The starting design is a helical minibinder of 63 residues that rests its first and third helices against dephospho-CoA kinase from the DPANN group. All structures and outcomes here come from prediction rather than measurement, and real binding may differ.

Target sequence: MKVVVGITGTIASGKGRAAQFFKEHGFEHHSLSQEIRAIAKERGLPINRETLSKLGSQLRAESKESILAKRVAKNIKGRKKYFVIDGIRDMSEVKYFQKHFHFYLIGIDADPHIRFQRLKKRRRKGDPDTFEDFLIIDRRERRAGGGQEVQKCLMAADFLISNDGTLEEFHKNLKKVLSKIRDDVKHLKR

Starting binder: QFDSYAEYKKAKKEYSDKFEKAKTPEEHLALIDEYKKKYKETGDDKYLYAVNIGKAYFGYKFQ

This is the structural model for those sequences.
């Protein structure tokens, strides 16, 4: 039986760190964003932020079943039992993993002001300069896949973590979630 | 603190139902603040979970 942990969440909430935490605890890591890149390469498309964002939205809008989740699922095989899937942003992806695996969804969020400050510290080209511009971008990203899908994923999550404090607090909360997942998996054998 | 995944599922349903019934932004925020206060007073993670659920519903309904 394959156990799959999905990570969803808002911009700059700490999703990548959550996925890394599970990877460091023996989970095999896969990424829906890397599948978008792979499809772009297969189609001969430019590899840049704008193209990948548009392609991801198109792929999520095209069918009732997620092509991205199907592609990742082909790699959920072999001797490994535990997998972490980064970049879940659409309910079709959640439903696919729920149907085909023993699946847990973790939602990562944080206060918008904190998330804005995290973006400002990294100083990437195209990042918003003002909090109001951040809110516009944040709202748009939350609605990828035909509107409010990240927010729906957060509402569907089995575990929710607000990453508003220190890294140590965040890791402590992730350890609690991991412990509960491992304990639940033990009970499935009976 | 929750001892099992089954307890998490029961708590999620309970808190989701409460936030589903709240109609206005003011009602939602008041309920979130009530659970924040309970978390501060008790340290019980069930109230932190209620706060996090409330934030997700607020974002969906009003943002």

Every residue named with a number above 100 is the target's; the others are the binder's. On helix 1, Tyr5 lies against the target's Tyr104, Asp158, Phe159 and Asp184. Along helix 3, Asp45 pairs with Lys176, while Ile53, Ala56, Tyr57 and Tyr60 cover the hydrophobic patch of Leu154, Met155 and Leu160. Each candidate is built on, and compared with, the best design so far, called the template.

Ala50Leu/Gly59Gln is predicted to improve binding. Gln59 hydrogen-bonds to the target's Gln151, which glycine only grazed, and may also steady helix 3. Leu50 makes no lasting target contact, but its contribution cannot be separated out. Both swaps enter the template.

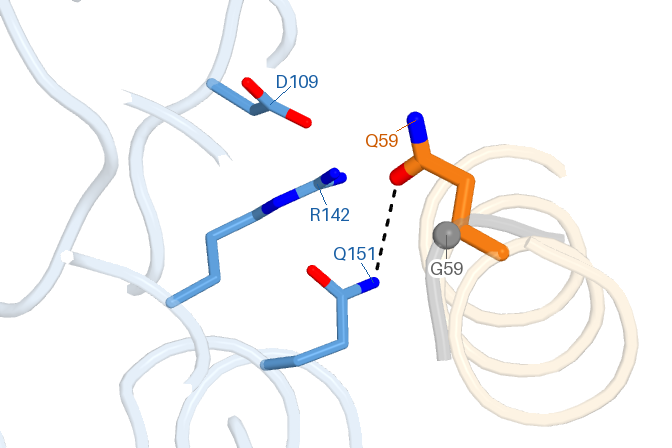
Gly59Gln beside Asp109, Arg142 and Gln151, with the old residue gray, the new one orange and the target's residues blue. In every panel, a dashed line is a polar contact in that particular model; some don't hold up in repeat predictions, and the text doesn't count them.

Lys12Met/Asp45Asn/Tyr57Lys ranks far lower, and cannot be placed reliably on the target. It removes the amine that bonds to the Ala157 backbone, the charge facing Lys176 and the ring on Met155. Any of these losses could matter.

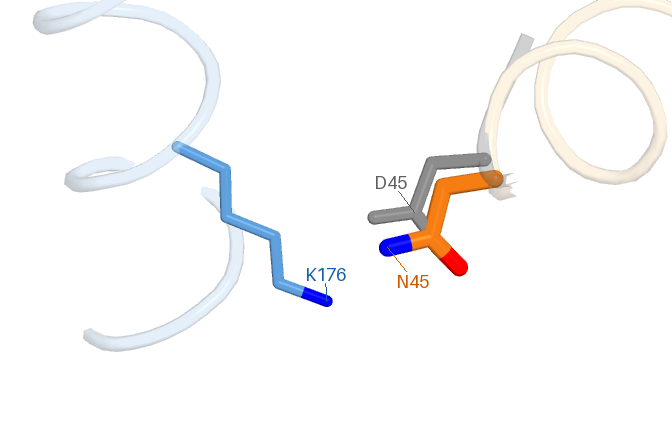
Asp45Asn, overlaid on the template's pose, near target Lys176.

Asn52Tyr/Tyr60Trp is expected to be a much weaker binder. In the template, Asn52 bonds to the Leu160 backbone and Tyr60 fits against Gln151, Lys152 and Met155. Larger rings may crowd these sites, though no dependable pose shows it.

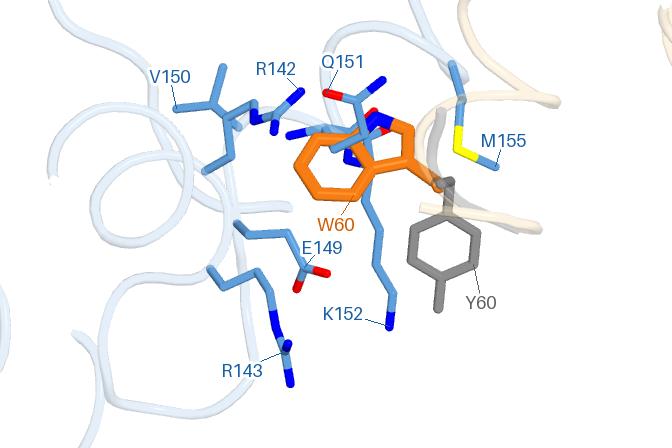
Tyr60Trp, overlaid on the template's pose, near target Gln151, Lys152 and Met155.

Ile53Val/Tyr60Ile/Gln63Glu is predicted to impair binding severely, leaving the binder's position uncertain. Smaller side chains at 53 and 60 plausibly uncover Leu160 and Met155. Gln63 held Arg139 through its backbone, which glutamate retains.

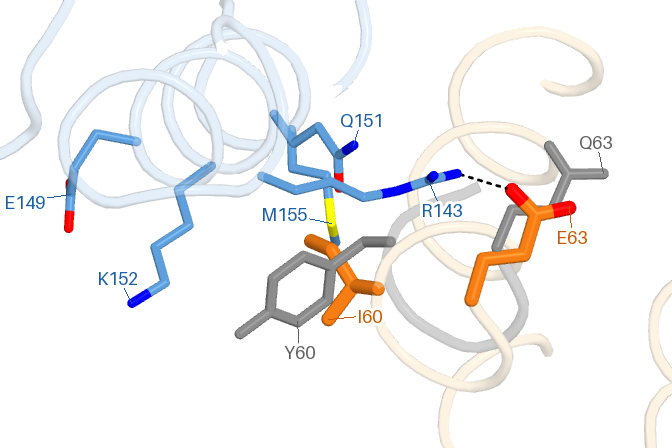
Tyr60Ile/Gln63Glu with target Arg143, Gln151, Lys152 and Met155.

With Phe2Leu/Gln59Glu, the design ranks lower. Glu59 gains a salt bridge to Arg142 but gives up the hydrogen bond to Gln151, and Leu2 loses the contact phenylalanine made with Lys180. The new charge pair apparently fails to repay the losses.

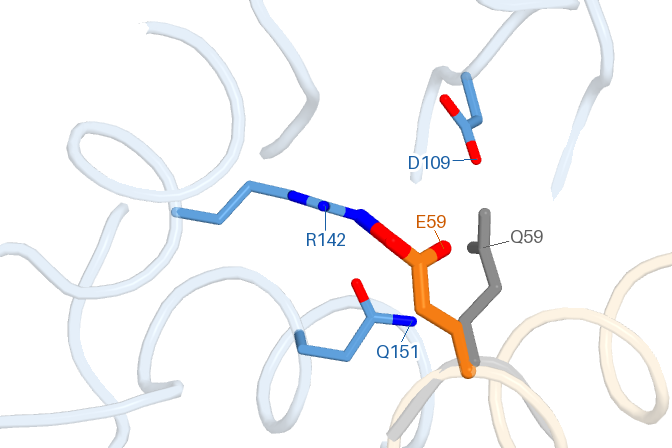
Gln59Glu among target Asp109, Arg142 and Gln151.

Ser4Thr/Tyr5Phe/Lys46Tyr is expected to be a much stronger binder. Tyr46 leans on Lys180, replacing an unengaged lysine that may have repelled it with a ring suited to its hydrocarbon stem. Phe5 keeps tyrosine's neighbours and adds Asp158, while Thr4 stays free. Elsewhere, Lys9 pairs with Asp158 and Ile53 reaches Met155, although Phe2 and Tyr8 lose some packing. All three swaps are carried forward.

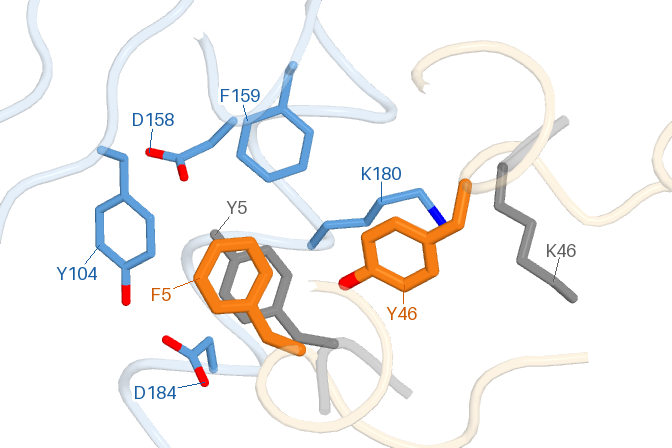
Tyr5Phe/Lys46Tyr with target Tyr104, Asp158, Phe159, Lys180 and Asp184.

Phe2Lys/His28Leu/Tyr35Leu leaves predicted binding about the same. None of these positions holds the target before or after, and the latter two sit on helix 2, outside the interface. The template stands.

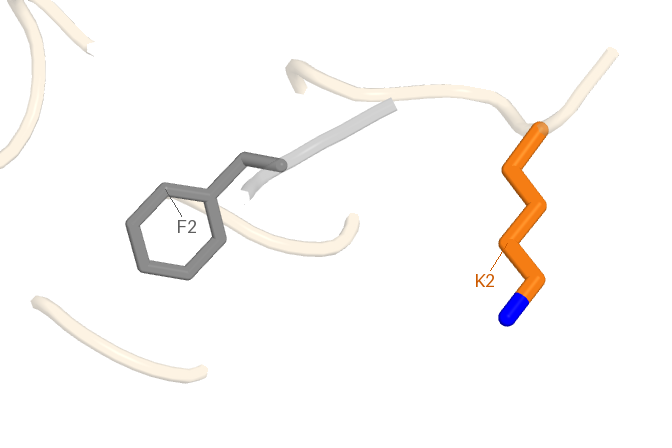
Phe2Lys, with the template overlaid on the new pose and no target residue close enough to draw.

Phe2Lys/Asp17Glu ranks far lower and has no trustworthy pose. Neither position engages the target steadily in the template, so the contacts do not explain the drop.

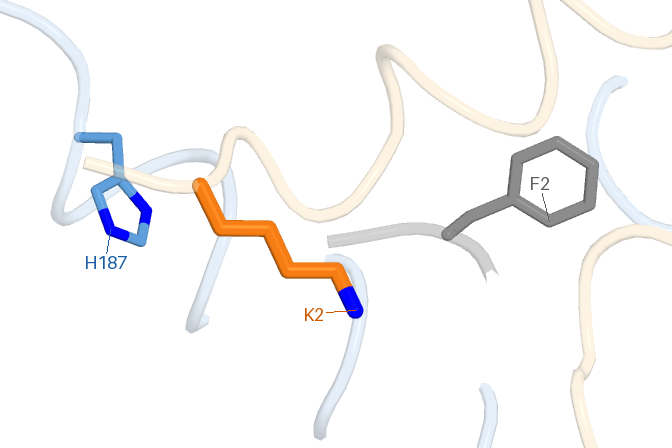
Phe2Lys, overlaid on the template's pose, near target His187.

Tested together, Phe5Tyr/Gln63Leu rank level with the template and are not kept. Tyr5 hydrogen-bonds to Asp158 and still meets Tyr104, Phe159 and Asp184, while Leu63 loses only a glancing contact with Arg139. Either ring seems acceptable at position 5, hinting that the earlier gain owed little to removing the hydroxyl.

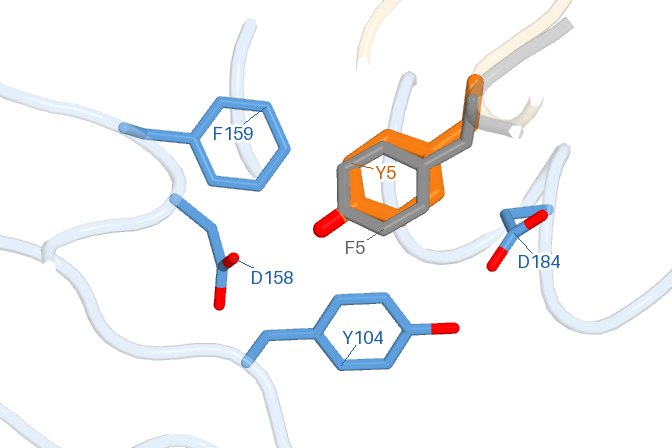
Phe5Tyr among target Tyr104, Asp158, Phe159 and Asp184.

Asp44Val/Asp45Lys is predicted to impair binding sharply. Asp44 merely brushed Lys180, but Asp45 formed a salt bridge with Lys176. That bridge disappears, as does the one between Lys9 and Asp158. Removing two acids and adding a positive charge near two target lysines probably spoils the electrostatic match.

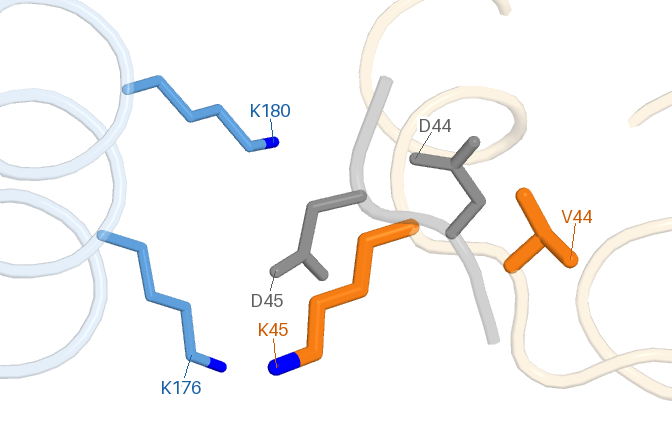
Asp44Val/Asp45Lys near target Lys176 and Lys180.

Tyr8Lys/Tyr49Asn/Ile53Leu is expected to give a far weaker binder, with no settled placement. Tyr8 bonded to the Asp158 backbone, Tyr49 lay across Phe159, Val177 and Lys180, and Ile53 touched Met155 and Leu160. Losing two rings and reshaping the isoleucine likely hollows out the middle of the interface.

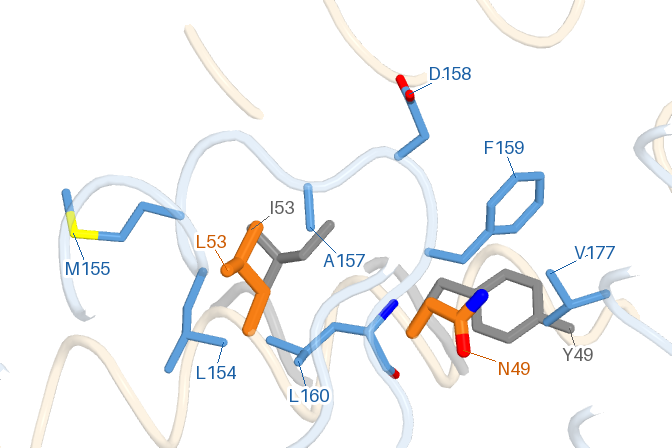
Tyr49Asn/Ile53Leu, overlaid on the template's pose, near target Met155, Phe159, Leu160 and Val177.

Asp17Glu/Tyr35Leu ranks higher and becomes the template. Neither position makes steady target contact, so the interface offers no explanation. Glutamate and leucine both favor helices and may stabilize the fold, but each also appeared alongside Phe2Lys without a gain, so any benefit seems to depend on context.

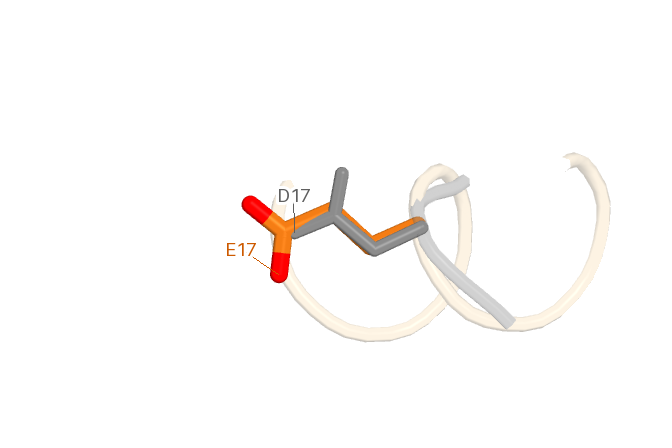
Asp17Glu, with no target residue close enough to draw.

Ala56Met/Tyr57Ala/Gln59Ala is predicted to impair binding. Met56 spreads over Leu154, Met155 and Leu160, but positions 56 and 59 both lose their hydrogen bonds to Gln151. Ala57 scarcely reaches Met155, and Tyr60 slips off it. The added bulk seems a poor exchange.

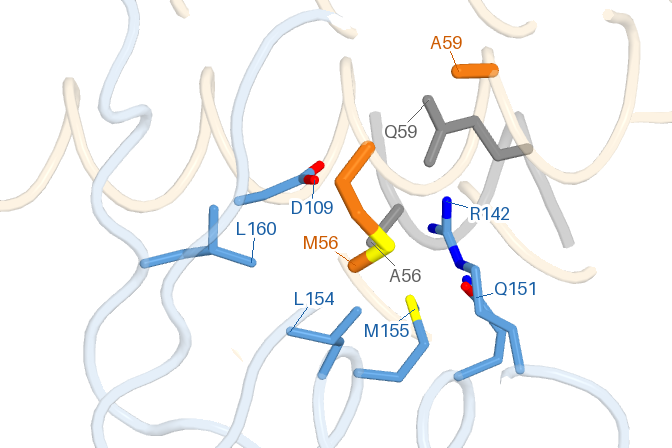
Ala56Met/Gln59Ala with target Gln151, Leu154, Met155 and Leu160.

The candidate Phe5Ile/Ala56Val ranks lower. Ile5 trades contact with Asp158 for Lys180, while Val56 keeps its backbone bond to Gln151 and touches more of the target. More contact need not mean a better fit: a flat ring may suit position 5 better, and valine is less comfortable in a helix than alanine.

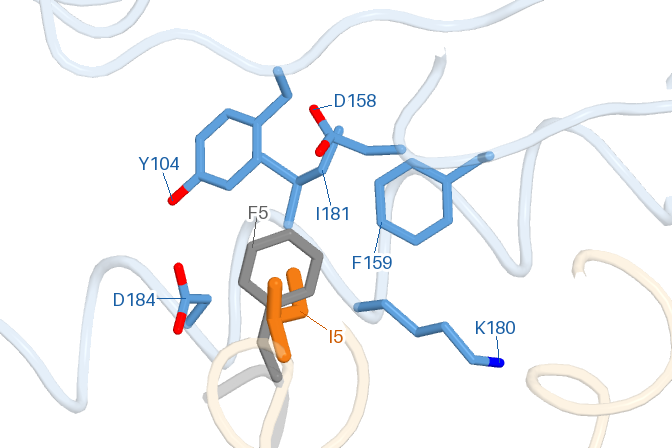
Phe5Ile among target Tyr104, Asp158, Phe159, Lys180 and Asp184.

Lys12Gln/Tyr57Met is expected to bind about as well as the template, which stays. Glutamine preserves the hydrogen bond to the Ala157 backbone, suggesting that position 12 can manage without a charge. Methionine takes over tyrosine's hydrophobic contact with Met155.

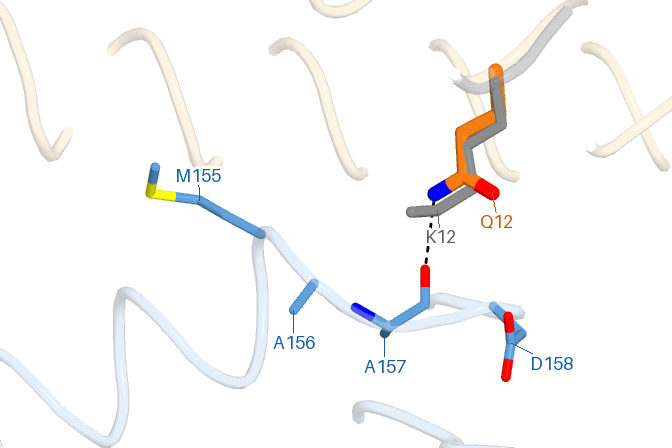
Lys12Gln beside target Met155, Ala156, Ala157 and Asp158.

Phe5Ser/Tyr8Trp/Ala56Val is expected to be a weaker binder. Ser5 touches only Asp184, and the binder shifts, with Trp8 taking over the site Phe5 occupied. A ring still fills it, but the hydrogen bonds from position 8 to Asp158 and from 56 to Gln151 are gone, which may account for the decline.

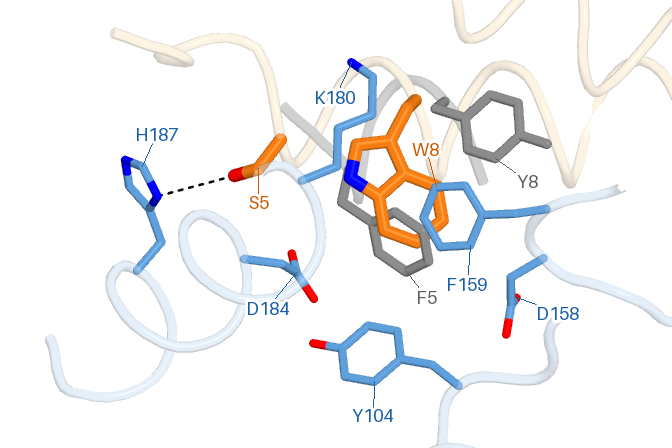
Phe5Ser/Tyr8Trp with target Tyr104, Asp158, Phe159 and Asp184.

With Tyr57Met/Gln63Glu, the ranking is essentially unchanged, and the template is retained. Methionine again substitutes for the ring against Met155. The binder's terminal residue only exchanges a faint contact with Arg139 for one with Arg143.

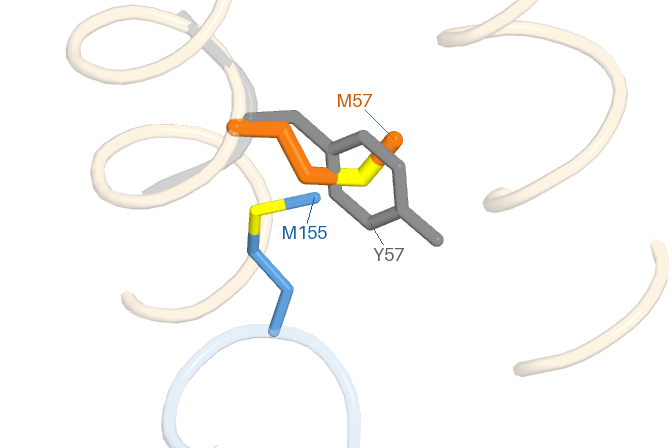
Tyr57Met beside target Met155.

Phe5His/Tyr57Leu/Gln59Ser is predicted to impair binding greatly. Leu57 still meets Met155, but the smaller, more polar His5 loses Tyr104 and Asp158, and Ser59 no longer reaches Gln151. Lys9 also parts from Asp158. Loosening both ends of the interface at once may explain the size of the fall.

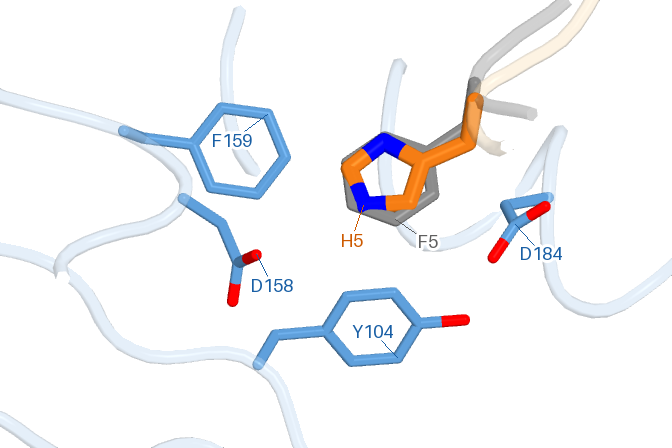
Phe5His among target Tyr104, Asp158, Phe159 and Asp184.

The best design overall carries Ser4Thr/Tyr5Phe/Asp17Glu/Tyr35Leu/Lys46Tyr/Ala50Leu/Gly59Gln. It ranks far higher than the start, and its interface is predicted with confidence.

Final binder: QFDTFAEYKKAKKEYSEKFEKAKTPEEHLALIDELKKKYKETGDDYYLYLVNIGKAYFQYKFQ

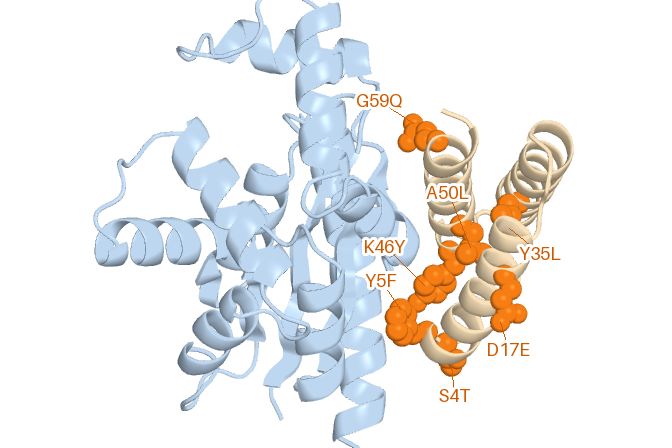
The final complex, with the target pale blue, the binder pale orange and side chains that differ from the start as orange spheres.

The predictions favor a binder that covers the target's surface around Phe159 and Met155 with rings and hydrophobic side chains. That means phenylalanine or tyrosine at position 5, tyrosines at 46 and 49 against Lys180, isoleucine at 53, a compact alanine at 56, tyrosine or methionine at 57, and tyrosine at 60. Polar groups complete the fit: Tyr8, Asn52 and lysine or glutamine at 12 bond to the target's backbone, Gln59 bonds to Gln151, and Lys9 and Asp45 pair with Asp158 and Lys176, respectively.

The predictions disfavor a positive charge facing Lys176, a smaller side chain at 5, extra bulk at 52 or 56, loss of the rings at 49 and 60, and loss of the hydrogen bonds to Gln151. Because the swaps came in groups, each preference at a single position remains an inference.